# Fitting a nanobody to a DUF2383 protein

A leucine in a loop of the target, a DUF2383 domain-containing protein from Xanthocytophaga, sits where the starting nanobody's framework meets its CDR3. Nearby, CDR2 lies against the target's helices. The structures and effects on binding described here are plausible estimates from a computer model, and none has been measured.

Target sequence: MDNLRKYHTSLNRLLLAQMYRTEAYKKASEGTIDIKLKRLFKDNARIGKKFIEDISLMINPLMIAETEDTDLPTHYQRTWEALPDILFGESKNTVLDQYLAGENLSFQLYTEVLNSETEFPELVRDVLLSQKEIIRYTIEEMKEMKVSKLNLFFRKFTQLRRFFIQRRIQFQ

Starting nanobody: EVQLVESGGGLVQTGDSLRLSCAASGSNISKYTMAWFRQAPGKQRELVARVLPMGFTLYADFAKVRFTISRDTAKQTVYLQMSSLRPEDTAVYYCAVGGFNKEYWGQGTQVTVSS

Residues are numbered sequentially along each chain, not by an antibody scheme. The leucine is target L62, surrounded by binder F37, A96, E103 and W105. On the helices, target M19 meets binder L52, P53, M54 and F56. All mutations are in the binder, and each mutant is built from and compared with the working design, the best one so far.

## The target loop and its flanks

What do T33V and G99N do beside the target loop?

Prediction: The calculation favors this mutant, which becomes the working design. In CDR1, T33 only grazes target P61 and I64, whereas valine packs against L62 and I64. Trading a hydroxyl for a methyl plausibly suits these nonpolar neighbours. In CDR3, N99 keeps glycine's backbone hydrogen bond to target L62. Binder F37 and R50 also gain contacts with target P61, and neither mutation can be credited alone.

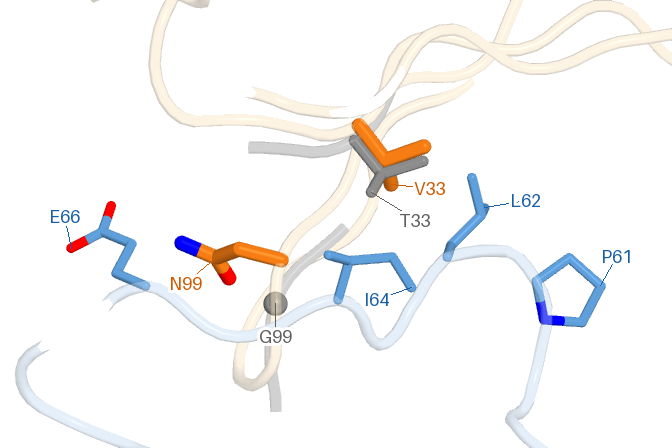
T33V and G99N near target P61, L62, I64 and E66, with old side chains in gray, new ones in orange and target residues in blue. In every panel, a dashed line is a polar contact in that particular model; the description keeps to bonds found in a majority of the models.

How do L52W in CDR2 and F100W in CDR3 fare?

Prediction: They are strongly disfavored. In the working design, L52 touches target M19 and I64, while F100 spreads across target R5, H8, T9, M63, A65 and D69. The mutant cannot be placed reliably, so its contacts are unknown. Tryptophan may be too bulky at one or both sites.

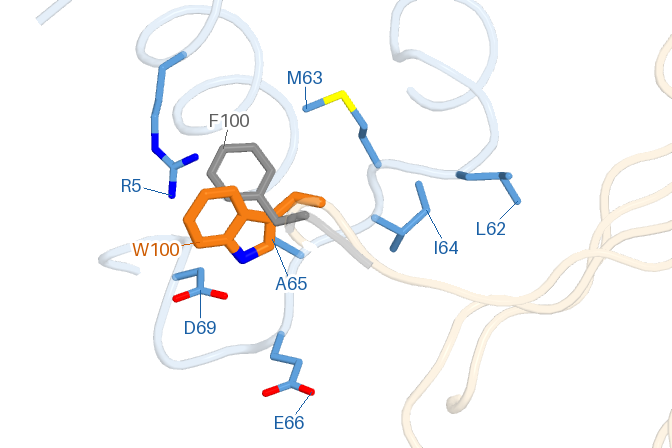
F100W laid onto the earlier pose, near target R5, M63, A65 and D69.

What happens with R50S and L58K, both in CDR2?

Prediction: The calculation heavily disfavors the pair. R50 hydrogen-bonds to the backbone of target S56 and P61, and L58 rests against target E53. Lysine might seem a natural partner for that glutamate, but no dependable complex emerges to show such a pairing.

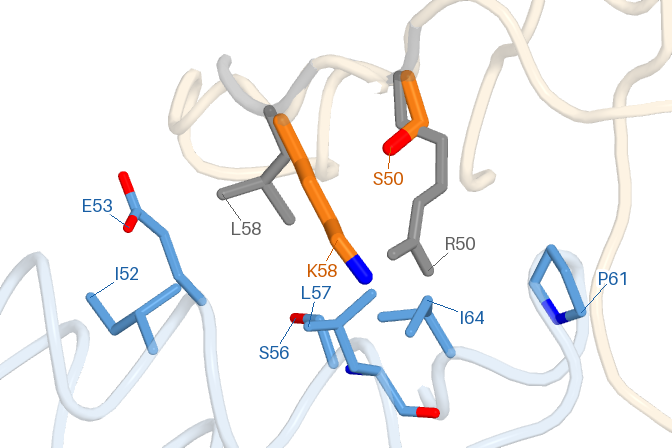
R50S and L58K overlaid on the earlier pose, with target E53, S56 and P61.

What about R50N together with F100L?

Prediction: This mutant is favored, and both mutations are carried forward. N50 gives up arginine's hydrogen bonds and only brushes target P61 and I64. L100 keeps target H8, M63 and A65 from phenylalanine's broader footprint. Elsewhere, binder P53 gains packing with target M19 and E66, while binder K31 loses its contact with E66. Smaller side chains may let the loops settle differently, but the contacts do not clearly explain the gain.

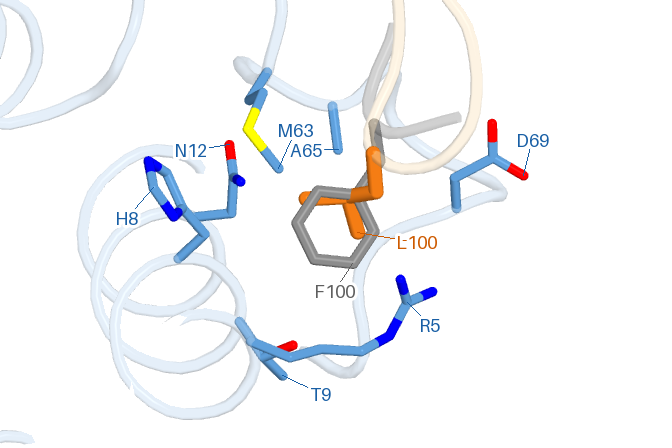
F100L among target R5, H8, T9, M63, A65 and D69.

## The helical patch and the edges of the site

What is the effect of F56W with L100V?

Prediction: The calculation disfavors it. W56 retains phenylalanine's contacts with target M19, T22 and I52 and adds K49. The shorter V100 keeps target M63 but loses H8 and A65, and binder N101 loses its hydrogen bond to target R5. These CDR3 losses may outweigh anything the larger ring offers.

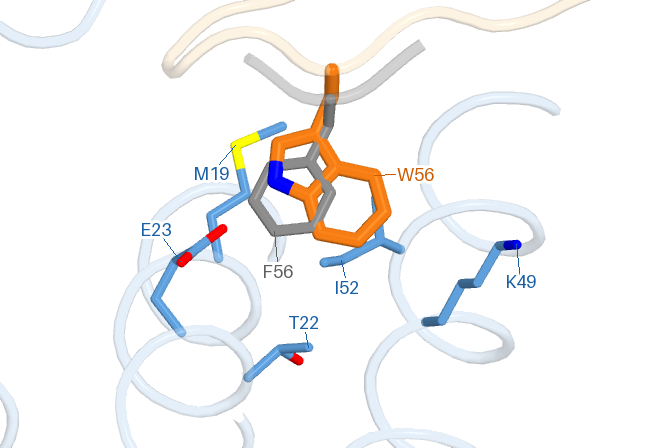
F56W beside target M19, T22, K49 and I52.

How does the design respond to F56M and N101M?

Prediction: The mutant is strongly disfavored. It replaces both the ring lying on target M19, T22 and I52 and the amide bonded to target R5, and its position on the target is uncertain. Methionine offers neither a flat face nor a good hydrogen-bond acceptor, so either loss could matter.

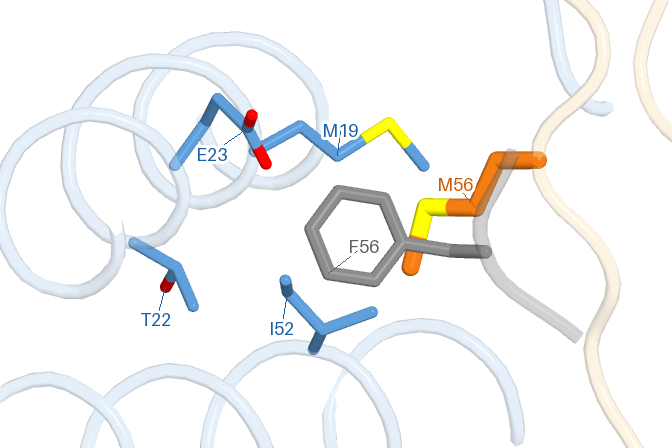
F56M with target M19, T22, E23 and I52.

What follows from Y32S in CDR1 combined with F56I?

Prediction: The pair is disfavored by a wide margin. S32 forms a hydrogen bond to target E66, which tyrosine hardly touches, and binder K31 gains a salt bridge to target E68. However, I56 exchanges target T22 for K49, and binder P53 and M54 lose contacts. A branched side chain may seat CDR2 less well than a ring, at a cost the new polar bonds do not repay.

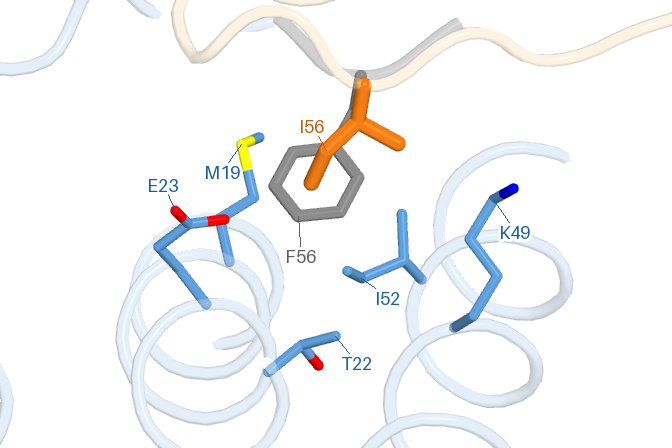
F56I near target M19, T22, K49 and I52.

What if CDR3 takes G98Q and N101Q?

Prediction: The calculation strongly disfavors this mutant. G98 lies at the fringe of target L62 and I64, and N101 bonds to target R5. With no trustworthy model of the new complex, one can only infer that glutamine crowds the loop at 98 or puts its amide out of register at 101.

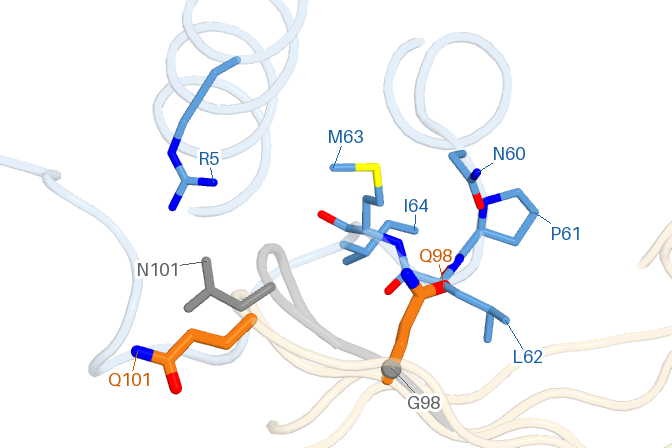
G98Q and N101Q laid onto the earlier pose, with target R5, L62 and I64.

Where do S30V and F56L leave the design?

Prediction: They are heavily disfavored. S30 makes only glancing contact with target E66, whereas F56 sits on target M19, T22 and I52. The mutant has no reliable placement. Losing the ring is a likely cause, in keeping with the methionine and isoleucine mutants, though S30V may contribute.

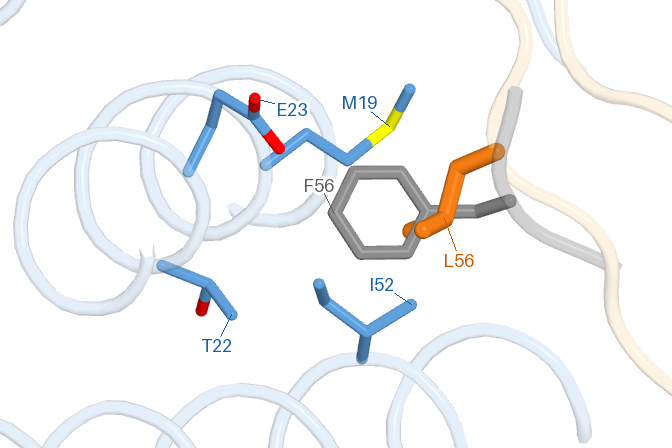
F56L alongside target M19, T22, E23 and I52.

## Where CDR1 and CDR2 meet the loop and helices

How are Y32L and P53T received?

Prediction: The calculation disfavors them sharply. L32 has no lasting target contact in place of tyrosine's faint one with E66. P53 packs against target M19 and E66, but threonine merely skims L16 and M19. Binder V33 also loses target L62, and binder N101 loses target R5. Proline's rigidity may help hold CDR2 in a shape that suits the wider interface.

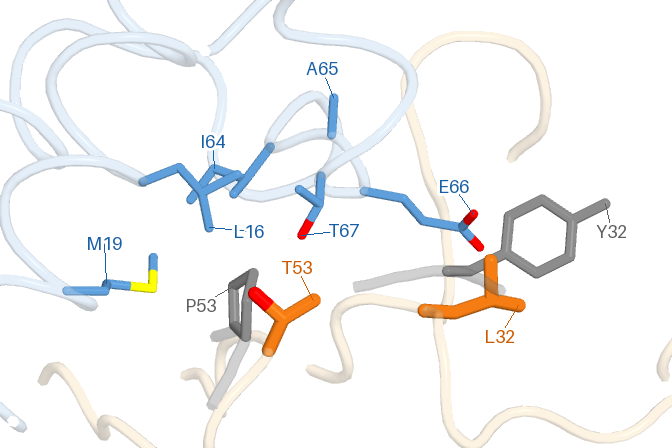
P53T and Y32L near target L16, M19 and E66.

What comes of V33F with N101E?

Prediction: This pair is strongly disfavored. V33 fits against target L62 and I64, where phenylalanine may lack room. Glutamate could in principle replace the N101 hydrogen bond with a salt bridge to target R5, but the modelled complex is too uncertain to support that.

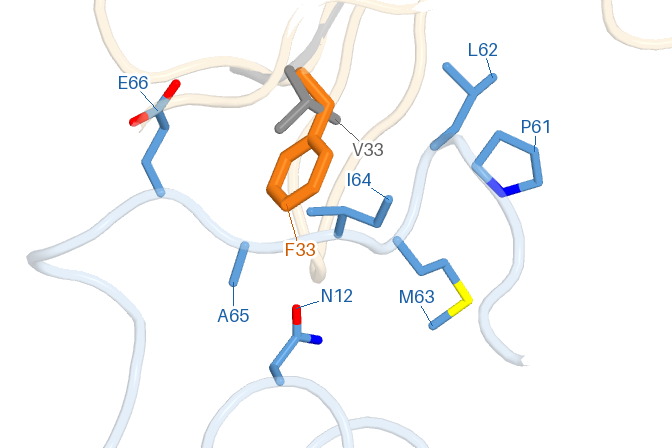
V33F overlaid on the earlier pose, by target P61, L62, M63 and I64.

What do M54L and L58F do in CDR2?

Prediction: The calculation is about indifferent, so the working design stays. L54 keeps target M19 and Y20 while trading E23 for L16 and T67. F58 moves from target E53 to S56 and L57, and binder V33 loses target L62. These hydrophobic replacements seem to redistribute packing without net benefit, although opposing effects could also cancel.

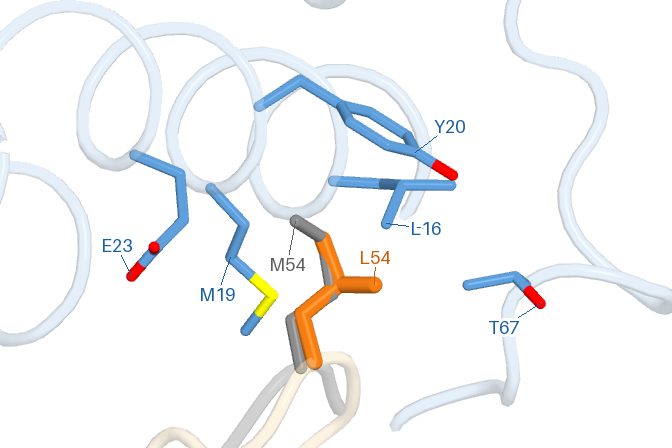
M54L among target L16, M19, Y20, E23 and T67.

And S30N paired with N50V?

Prediction: The mutant is disfavored by a large margin. S30 has little contact with target E66, and N50 little with target P61 and I64, yet replacing them leaves no convincing binding arrangement. The contacts do not explain this result.

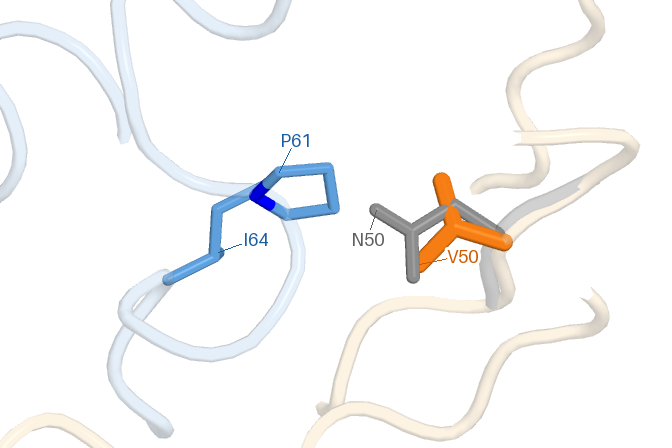
N50V laid onto the earlier pose, next to target P61 and I64.

## CDR2 and CDR3 across the site

What is the result of P53D and E103D?

Prediction: Together they are strongly disfavored. P53 lies against target M19 and E66, and E103 against target L62, but the mutant's contacts cannot be established. Aspartate at 53 removes proline's constraint and may repel target E66, while at 103 it offers a shorter chain for covering the leucine.

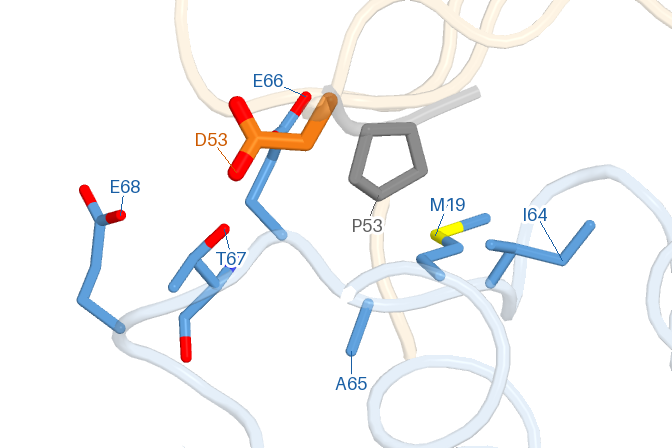
P53D superimposed on the earlier pose, near target M19, E66 and E68.

How does a mutant with L52F and T57E compare?

Prediction: It is favored by the calculation and becomes the working design. F52 keeps target M19 and I64 and also reaches L15. E57 lightly touches target K49, where threonine has no steady contact. Binder K31 gains target E66 and binder L58 gains target I52, though binder P53 and M54 lose some packing. A phenyl ring may fill this nonpolar patch without tryptophan's bulk, but its effect cannot be separated from that of the added charge.

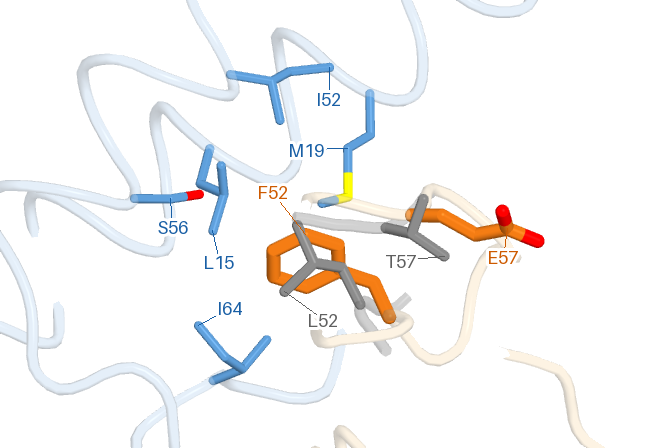
L52F and T57E with target L15, M19, I52, S56 and I64.

What happens with M54Y and N99W?

Prediction: The calculation heavily disfavors them. M54 lies on target M19 and Y20, and N99 makes the backbone hydrogen bond to target L62. No reliable complex is found. Since leucine at 54 and glycine at 99 are both accommodated, large rings may overfill one or both positions.

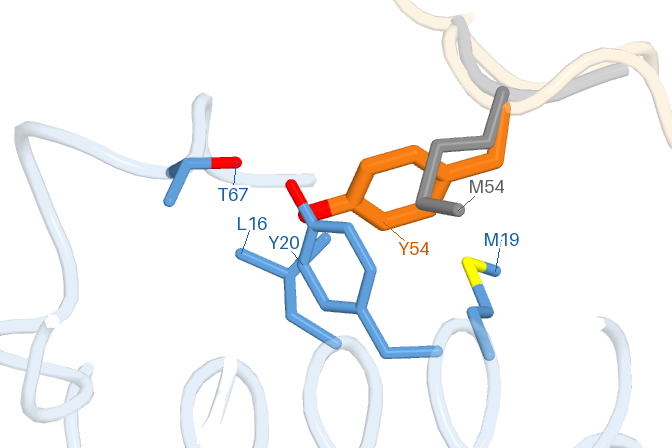
M54Y laid onto the earlier pose, beside target L16, M19, Y20 and T67.

What about N50Y with E103K?

Prediction: This mutant is strongly disfavored. N50 only grazes target P61, whereas Y50 packs against target L4 and N60, with the nanobody in a different orientation. K103 still touches target L62 despite the reversed charge. The new tyrosine contacts probably reflect a displaced interface.

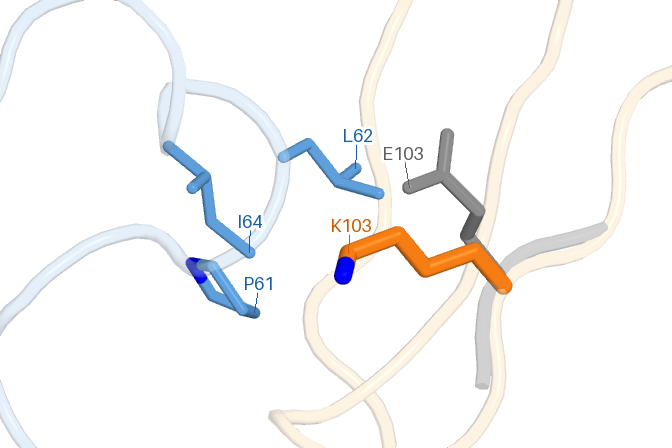
E103K near target P61, L62 and I64, with the old binder laid onto the new pose.

## The whole interface

The best design carries T33V, R50N, L52F, T57E, G99N and F100L. The calculation strongly favors it over the starting nanobody and models its interface with confidence.

Final nanobody: EVQLVESGGGLVQTGDSLRLSCAASGSNISKYVMAWFRQAPGKQRELVANVFPMGFELYADFAKVRFTISRDTAKQTVYLQMSSLRPEDTAVYYCAVGNLNKEYWGQGTQVTVSS

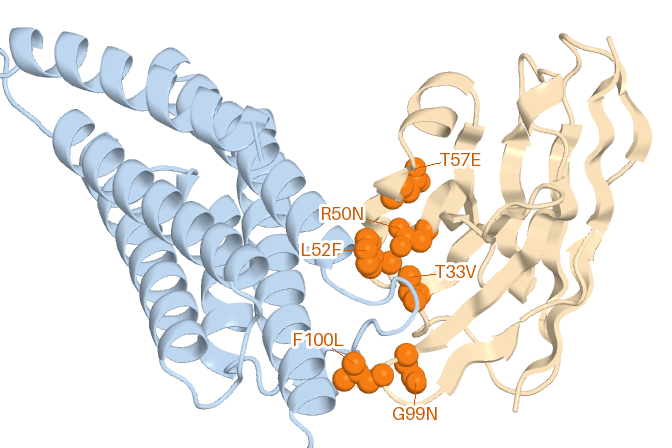
The final complex, with the target in pale blue, the binder in pale orange and side chains that differ from the start as orange spheres.

What does this target want from a binder? Because mutations come in pairs, preferences at single positions are inferences. At the target loop, the predictions favor enclosing P61, L62 and I64 with mostly nonpolar binder surface: a compact V33 alongside F37, L47, A96, W105 and the side chain of E103. Binder N99 adds a backbone hydrogen bond, a medium-sized L100 covers target M63 and A65, and the short amide of binder N101 meets target R5.

Around target M19, the predictions favor phenylalanine at binder positions 52 and 56, with methionine or leucine at 54 and a hydrophobic residue at 58. They also favor keeping binder P53, G98 and N50, though these make little direct contact in the final design, and they accept binder E57 near target K49.

The calculation disfavors mutants with large rings at binder positions 33, 50, 54 or 99, or tryptophan at 52 or 100, as well as every tested replacement of F56 or N101. Overall, it prefers closely fitted hydrophobic packing to added bulk or extra polar bonds at the rim.